# A nanobody against a plasmid stabilization protein

A lone tyrosine, set on a strand beside a helical surface, is the only aromatic residue at this site on a plasmid stabilization system protein from Planctomycetaceae. The binder is a nanobody, numbered sequentially along its chain. All contacts and outcomes described here derive from computed structures assessed at the interface, not from measurements.

Target: MKYPIEYTEPAKNDIEEAVRWWRDHRSPAEASKWLAEIEIKINKTLSSDPERLPLAPESDLSPYGLRQLMFGLGRRLTHRIVFTIRDGKVFILRVRHAARKDLTQDDLN

Starting nanobody: EVQLVESGGGVVQPGGSLRLSCVASRITSNLWLMAWYRQTPGNQRDWLATILGTDITDYADSVKGRFTVSRDNAKNTVYLQMNSLRPEDTALYYCRDGLNDYWGQGTLVTVSS

Co-folded model of the target and the binder:
Amino acid sequence: MKYPIEYTEPAKNDIEEAVRWWRDHRSPAEASKWLAEIEIKINKTLSSDPERLPLAPESDLSPYGLRQLMFGLGRRLTHRIVFTIRDGKVFILRVRHAARKDLTQDDLN
Amino acid sequence: EVQLVESGGGVVQPGGSLRLSCVASRITSNLWLMAWYRQTPGNQRDWLATILGTDITDYADSVKGRFTVSRDNAKNTVYLQMNSLRPEDTALYYCRDGLNDYWGQGTLVTVSS
């Protein structure tokens, strides 16, 4: 079964900021590659069996729990994709650089 | 579930222009990350253009400068403006919702002299 995937506005903004960062500080080609690869990772991993992914450290901020998927180009995992599962859908809540602090409730609003 | 419907294809002479439309059938559909592809018989679908958010666009080298992708959220529509068309642009054109990997049925563009 395929789970529909929805992105919150904060998650969309996180991805846009990352793409602009790659474009401005590396290259347009690397930005396009990062976007294409994170899209593929999310769709392949989270559309079919999202419940296999581990709970996020801050999972208690949501009554449905929070899970995470680590992502990066090559071997270095640079980003956390924080998501929840409710009503048969996957909601992508944030896409954060892995070195950033744990989410707070305000980060989820 | 999202249904995508492409339209605007047709027959045009070299150097001509067409505007393709991709209409999402559900009001809650996510047009945030959309892309255009094209396909000739016996070949893989070729990526052409991507639009992310409000103003982030990217294009394949083969169409850069000739094609422009845009979005009208009020109409749940993504457009591909194709200028300076060439015979090698003849193909079946698809839009794709990249977040959920949904594809339209395609619209045929024929560029013939």

That tyrosine, Tyr7, initially meets the binder's Trp32 in CDR1 and Leu99 in CDR3, while CDR2 lies against the target's helices. Each trial introduces mutations into the parent, the best design so far.

## CDR2 and CDR3 across the site

The first trial, G53R/L99Y, is predicted to be severely damaging. In the parent, Gly53 of CDR2 grazes the target's Glu16 and Leu99 rests against Tyr7; the variant cannot be placed reliably. Both mutations add bulk and polarity, and either could be responsible.

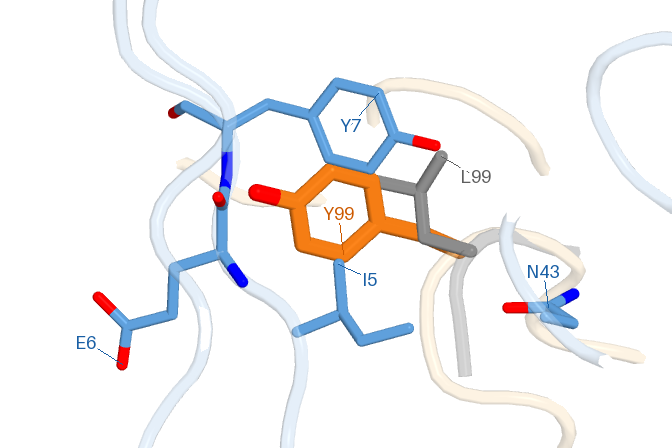
L99Y laid onto the parent's pose near the target's Ile5, Tyr7 and Asn43, with the old side chain gray, the new one orange and target residues blue. Dashes in these pictures mark polar contacts in a single prediction; the discussion ignores those that don't recur across predictions.

I56L is predicted to be tolerated and leaves the parent in place. Leucine covers the same target residues as isoleucine, Glu16, Val19 and Arg20, so this CDR2 position seems to accept either branching pattern. Some contacts lapse elsewhere, including that of the binder's Trp32 with Tyr7, at no evident cost.

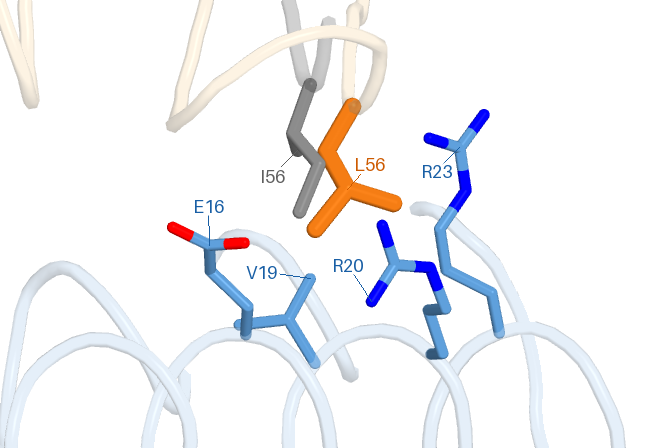
I56L beside the target's Glu16, Val19, Arg20 and Arg23.

With I56Q/L99Y, predicted binding is sharply reduced. A polar amide replaces hydrocarbon against the target's Val19, a phenol replaces leucine at Tyr7, and no dependable pose emerges. Tyr99 is suspect after appearing in two large losses, but it is never tested alone.

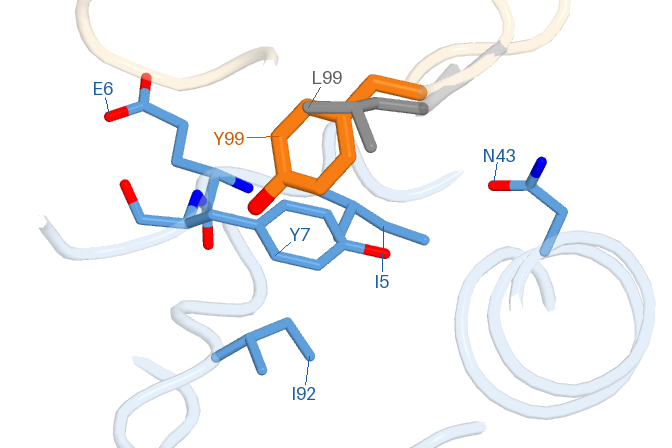
L99Y laid onto the parent's pose near the target's Tyr7, Asn43 and Ile92.

I56M ranks worse, and its placement is uncertain. Methionine is hydrophobic but longer and more flexible than isoleucine, which suggests that the target's Glu16, Val19 and Arg20 prefer a compact, branched partner.

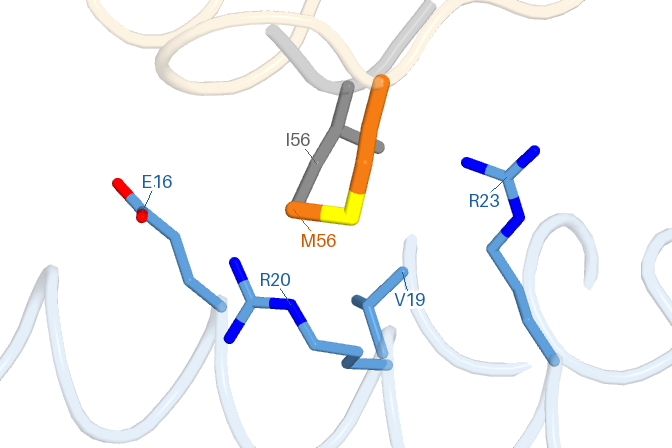
I56M beside the target's Glu16, Val19, Arg20 and Arg23.

D58P/G98S is predicted to be harmful. In the parent, Asp58 of CDR2 hydrogen-bonds to the target's Ser32, and the backbone of Gly98 in CDR3 to its Asn43. Proline cannot make that side-chain bond and serine restricts the backbone more than glycine, but without a trustworthy pose the cause stays open.

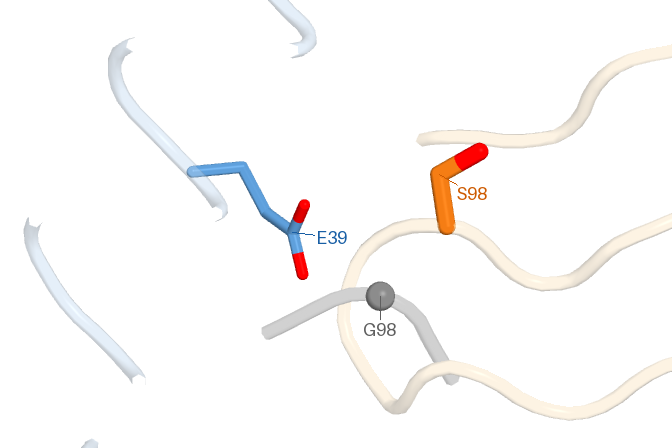
G98S near the target's Glu39.

Predicted binding is essentially unchanged by D58T/N100Q, and the parent stays. Thr58 trades the bond to the target's Ser32 for contact with Arg23, while the framework's Trp47 settles against Ser32. In CDR3, Gln100 loses the packing and backbone hydrogen bond that asparagine had with the target's Ile5. Gains and losses may cancel, or the lost contacts may matter little.

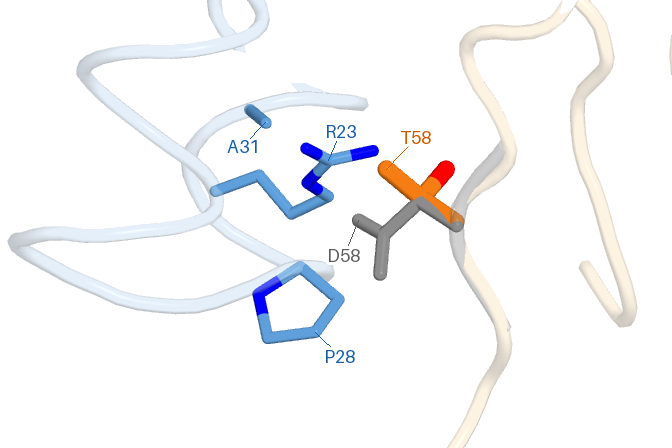
D58T near the target's Arg23, Pro28 and Ala31, with the parent laid onto the new pose.

I56L/L99F is predicted to bind more tightly and becomes the parent. Leu56 keeps the old contacts, whereas Phe99 extends beyond Tyr7 to the target's Leu35 and Glu39. Since I56L alone is neutral, the gain probably comes from the phenyl ring, whose broad nonpolar face bridges strand and helix.

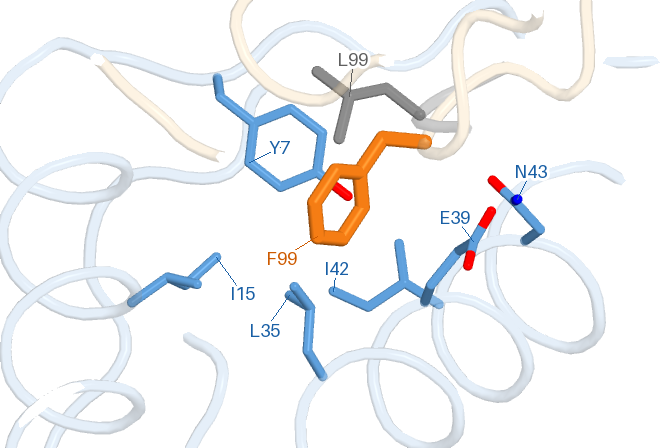
L99F among the target's Tyr7, Ile15, Leu35 and Glu39.

## The helix bearing Ser32 and Leu35

L33I/G98S ranks worse than this new parent. In CDR1, firm contact between Leu33 and the target's Leu35 dwindles to a glancing one with isoleucine. Ser98 only brushes the target's Glu39, and the backbone bond to Asn43 is gone. Either loss could contribute.

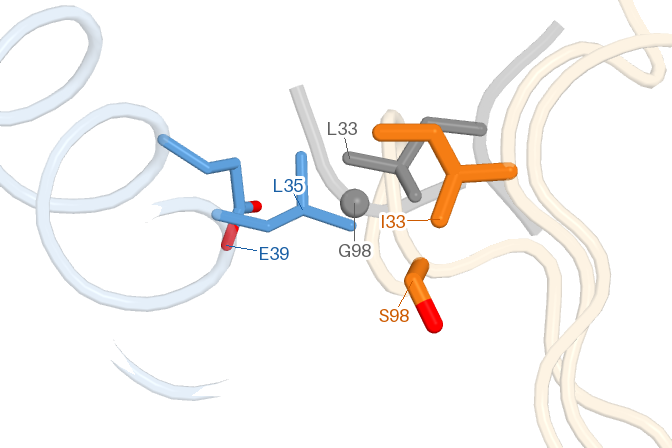
L33I and G98S near the target's Leu35 and Glu39.

Alone, L33I is predicted to be very harmful, leaving no reliable pose. Isoleucine branches closer to the backbone than leucine and may fit the target's Leu35 poorly in this parent. The comparison also suggests that Ser98 softened the preceding loss.

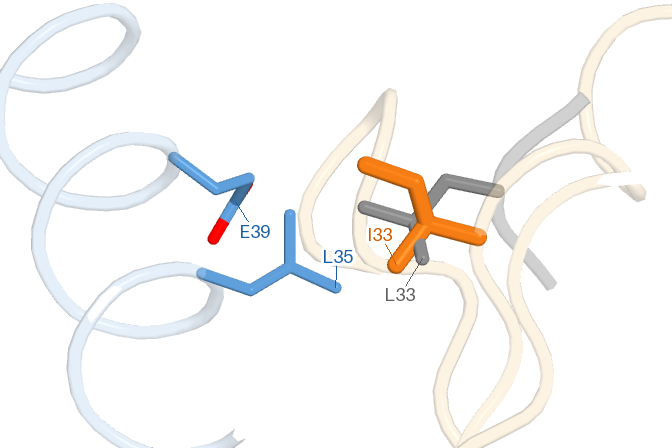
L33I beside the target's Leu35 and Glu39.

L33F/L56R is predicted to bind far more weakly. A larger ring replaces the leucine against the target's Leu35, and a positive charge enters the position facing Val19 and Arg20. Crowding and repulsion are both plausible, but the pose is too uncertain to distinguish them.

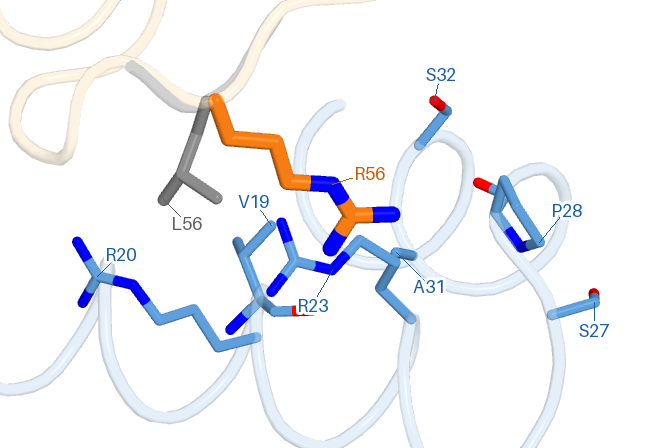
L56R laid onto the parent's pose near the target's Val19, Arg20 and Arg23.

L33I/D58I is predicted to be strongly advantageous, and both mutations are carried forward. Where Asp58 offered a hydrogen bond to the target's Ser32, Ile58 nestles among Val19, Arg23, Ala31 and Ser32. The binder's Trp47 gains contact with Pro28 and Ser32, its Thr57 makes a backbone hydrogen bond with Arg23, and its Ile33 sits against Leu35.

Because L33I alone ranks so poorly, the gain points to Ile58, which presumably suits this largely nonpolar hollow better than a carboxylate. It comes despite the loss of the Gly98 bond to the target's Asn43 and of a salt bridge from the binder's Asp55 to Arg20.

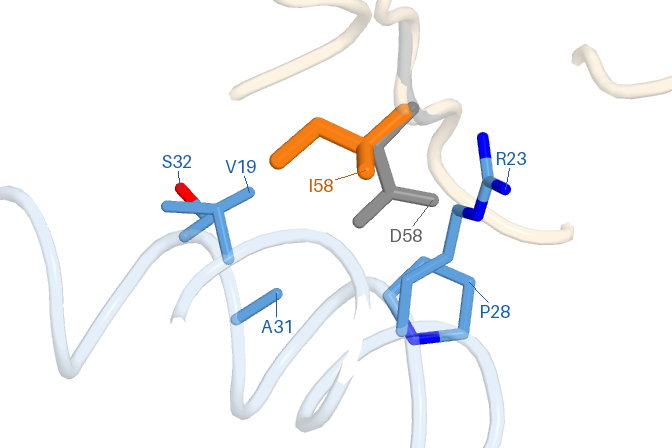
D58I among the target's Val19, Arg23, Ala31 and Ser32, with the parent laid onto the new pose.

W32F/I58A ranks far worse, with no credible placement. The parent's Trp32 lies against the target's Tyr7, Lys12 and Ile15 and hydrogen-bonds to Glu16. Phenylalanine lacks that donor, and alanine is probably too short to fill the hollow Ile58 occupies. Their separate costs are unknown.

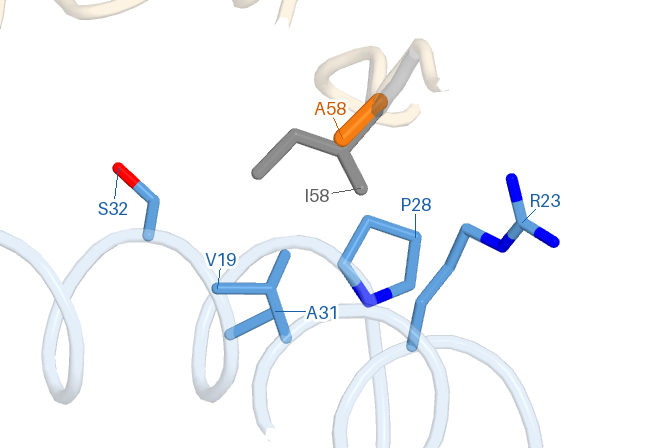
I58A laid onto the parent's pose near the target's Val19, Arg23, Ala31 and Ser32.

## The rim and the neighboring core

G98S on its own is predicted to be helpful and joins the parent. Glycine and serine both merely skim the target's Glu39, so the contacts do not explain the gain. The bond to Asn43 is already absent in this parent, so serine cannot cost it here.

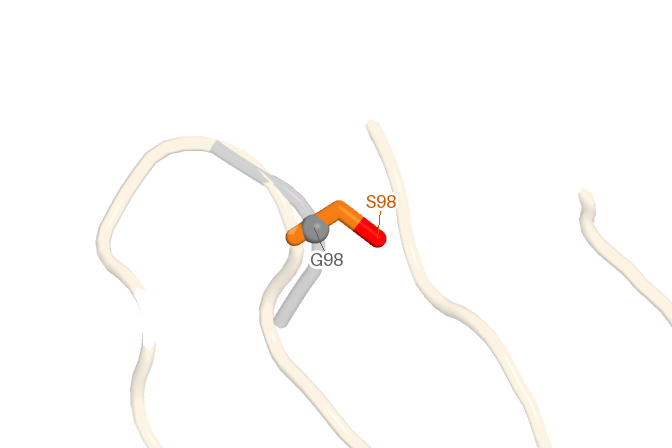
G98S, with no target residue close enough to be drawn.

T50S/Y59L in CDR2 is predicted to be harmless but is not retained. Ser50 gives up threonine's faint contact with the target's Leu35, and Leu59 grazes Pro28 as tyrosine did. Both positions appear peripheral.

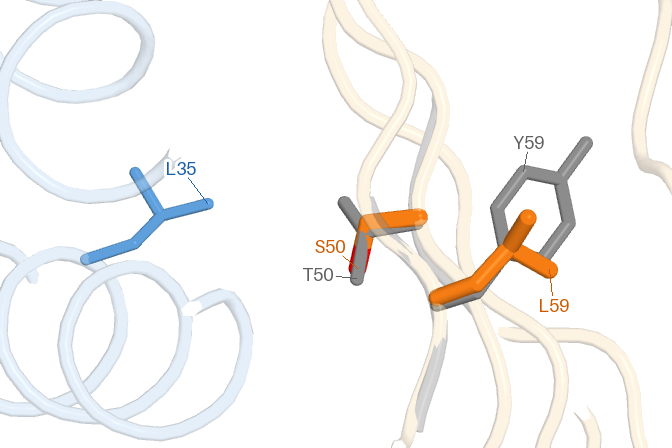
Y59L and T50S, with the target's Leu35.

Y59R/F99L ranks about level with the parent, which stays. Arg59 remains at the fringe of the target's Pro28, while Leu99 keeps Tyr7 and Glu39 but loses the ring's reach to Ile15 and Leu35. Phenylalanine may matter less now that Ile58 is present, or arginine may compensate.

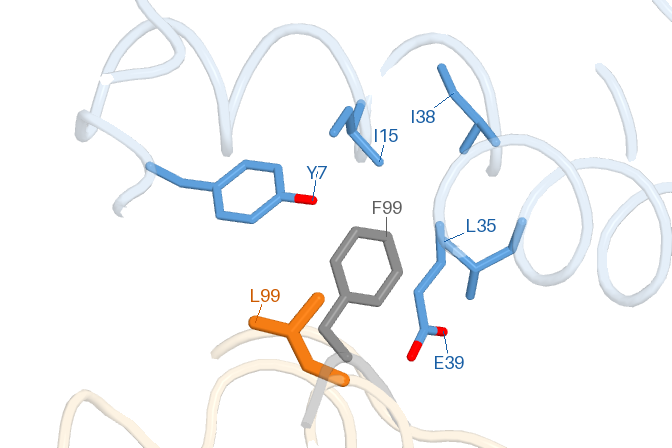
F99L among the target's Tyr7, Ile15, Leu35 and Glu39.

With S29G/L52D, predicted binding is greatly reduced. Position 29 in CDR1 has no lasting target contact either way. In CDR2, Leu52 spans the target's Glu16, Val19 and Leu35, whereas Asp52 keeps only Leu35 and lies near the like-charged Glu39. The binder shifts, and despite new contacts for Ile33 and Trp47, its Trp32 loses the target's Lys12, Ile15 and Glu16. A carboxylate in this hydrophobic, acid-flanked spot is the likelier cause, though it is not tested alone.

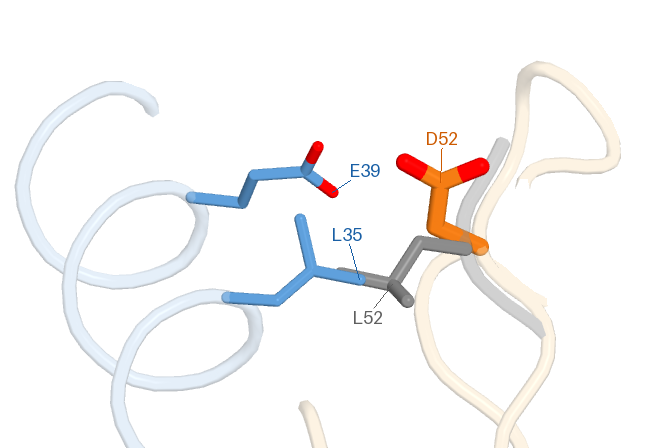
L52D near the target's Leu35 and Glu39, with the parent laid onto the new pose.

T50S alone leaves predicted binding about the same and is not kept. The light touch on the target's Leu35 again disappears, suggesting that threonine's methyl group contributes little.

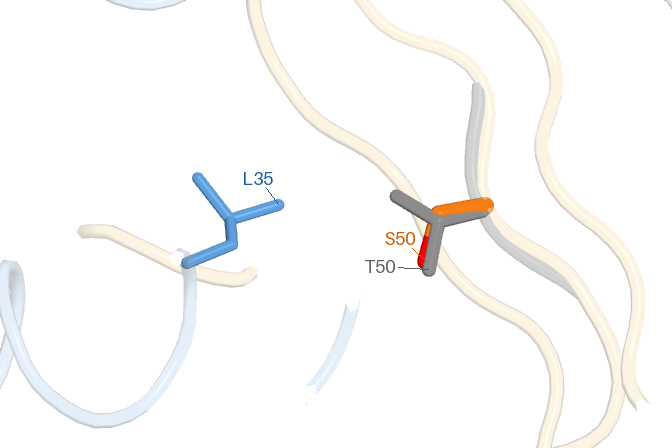
T50S near the target's Leu35.

## The assembled interface

The best design carries L33I/I56L/D58I/G98S/L99F. It ranks far better than the start, and its interface is predicted with confidence.

Final nanobody: EVQLVESGGGVVQPGGSLRLSCVASRITSNLWIMAWYRQTPGNQRDWLATILGTDLTIYADSVKGRFTVSRDNAKNTVYLQMNSLRPEDTALYYCRDSFNDYWGQGTLVTVSS

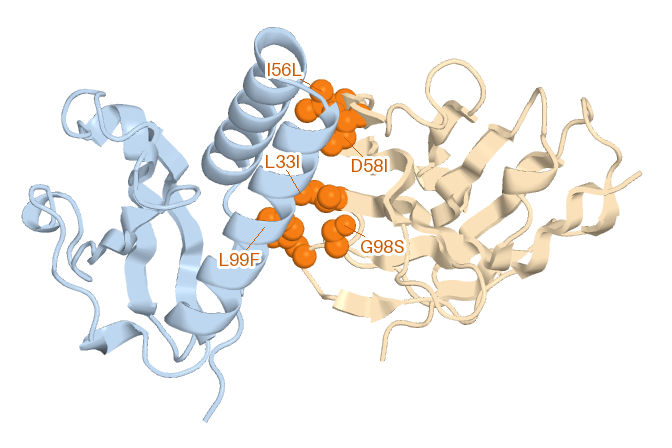
The final complex, with the target pale blue, the binder pale orange and side chains that differ from the start as orange spheres.

The predictions favor hydrophobic side chains fitted closely to the target's helices. In the binder's CDR2, that means isoleucine at 58 between Val19 and Ala31, leucine at 52 across Val19 and Leu35, and leucine or isoleucine at 56. The binder's Trp47 and the backbone of Thr57 support this patch. At the target's Tyr7, the favored design keeps Trp32, with its hydrogen bond to Glu16, and Phe99, although leucine at 99 is tolerated alongside Arg59. Serine at 98 helps once Ile58 is present, isoleucine at 33 fares well only alongside Ile58, and positions 50 and 59 are permissive.

The predictions disfavor methionine at 56. Based only on paired mutations, they also caution against charge at 52, glutamine or arginine at 56, tyrosine at 99, proline at 58, and shrinking the side chains at 32 and 58.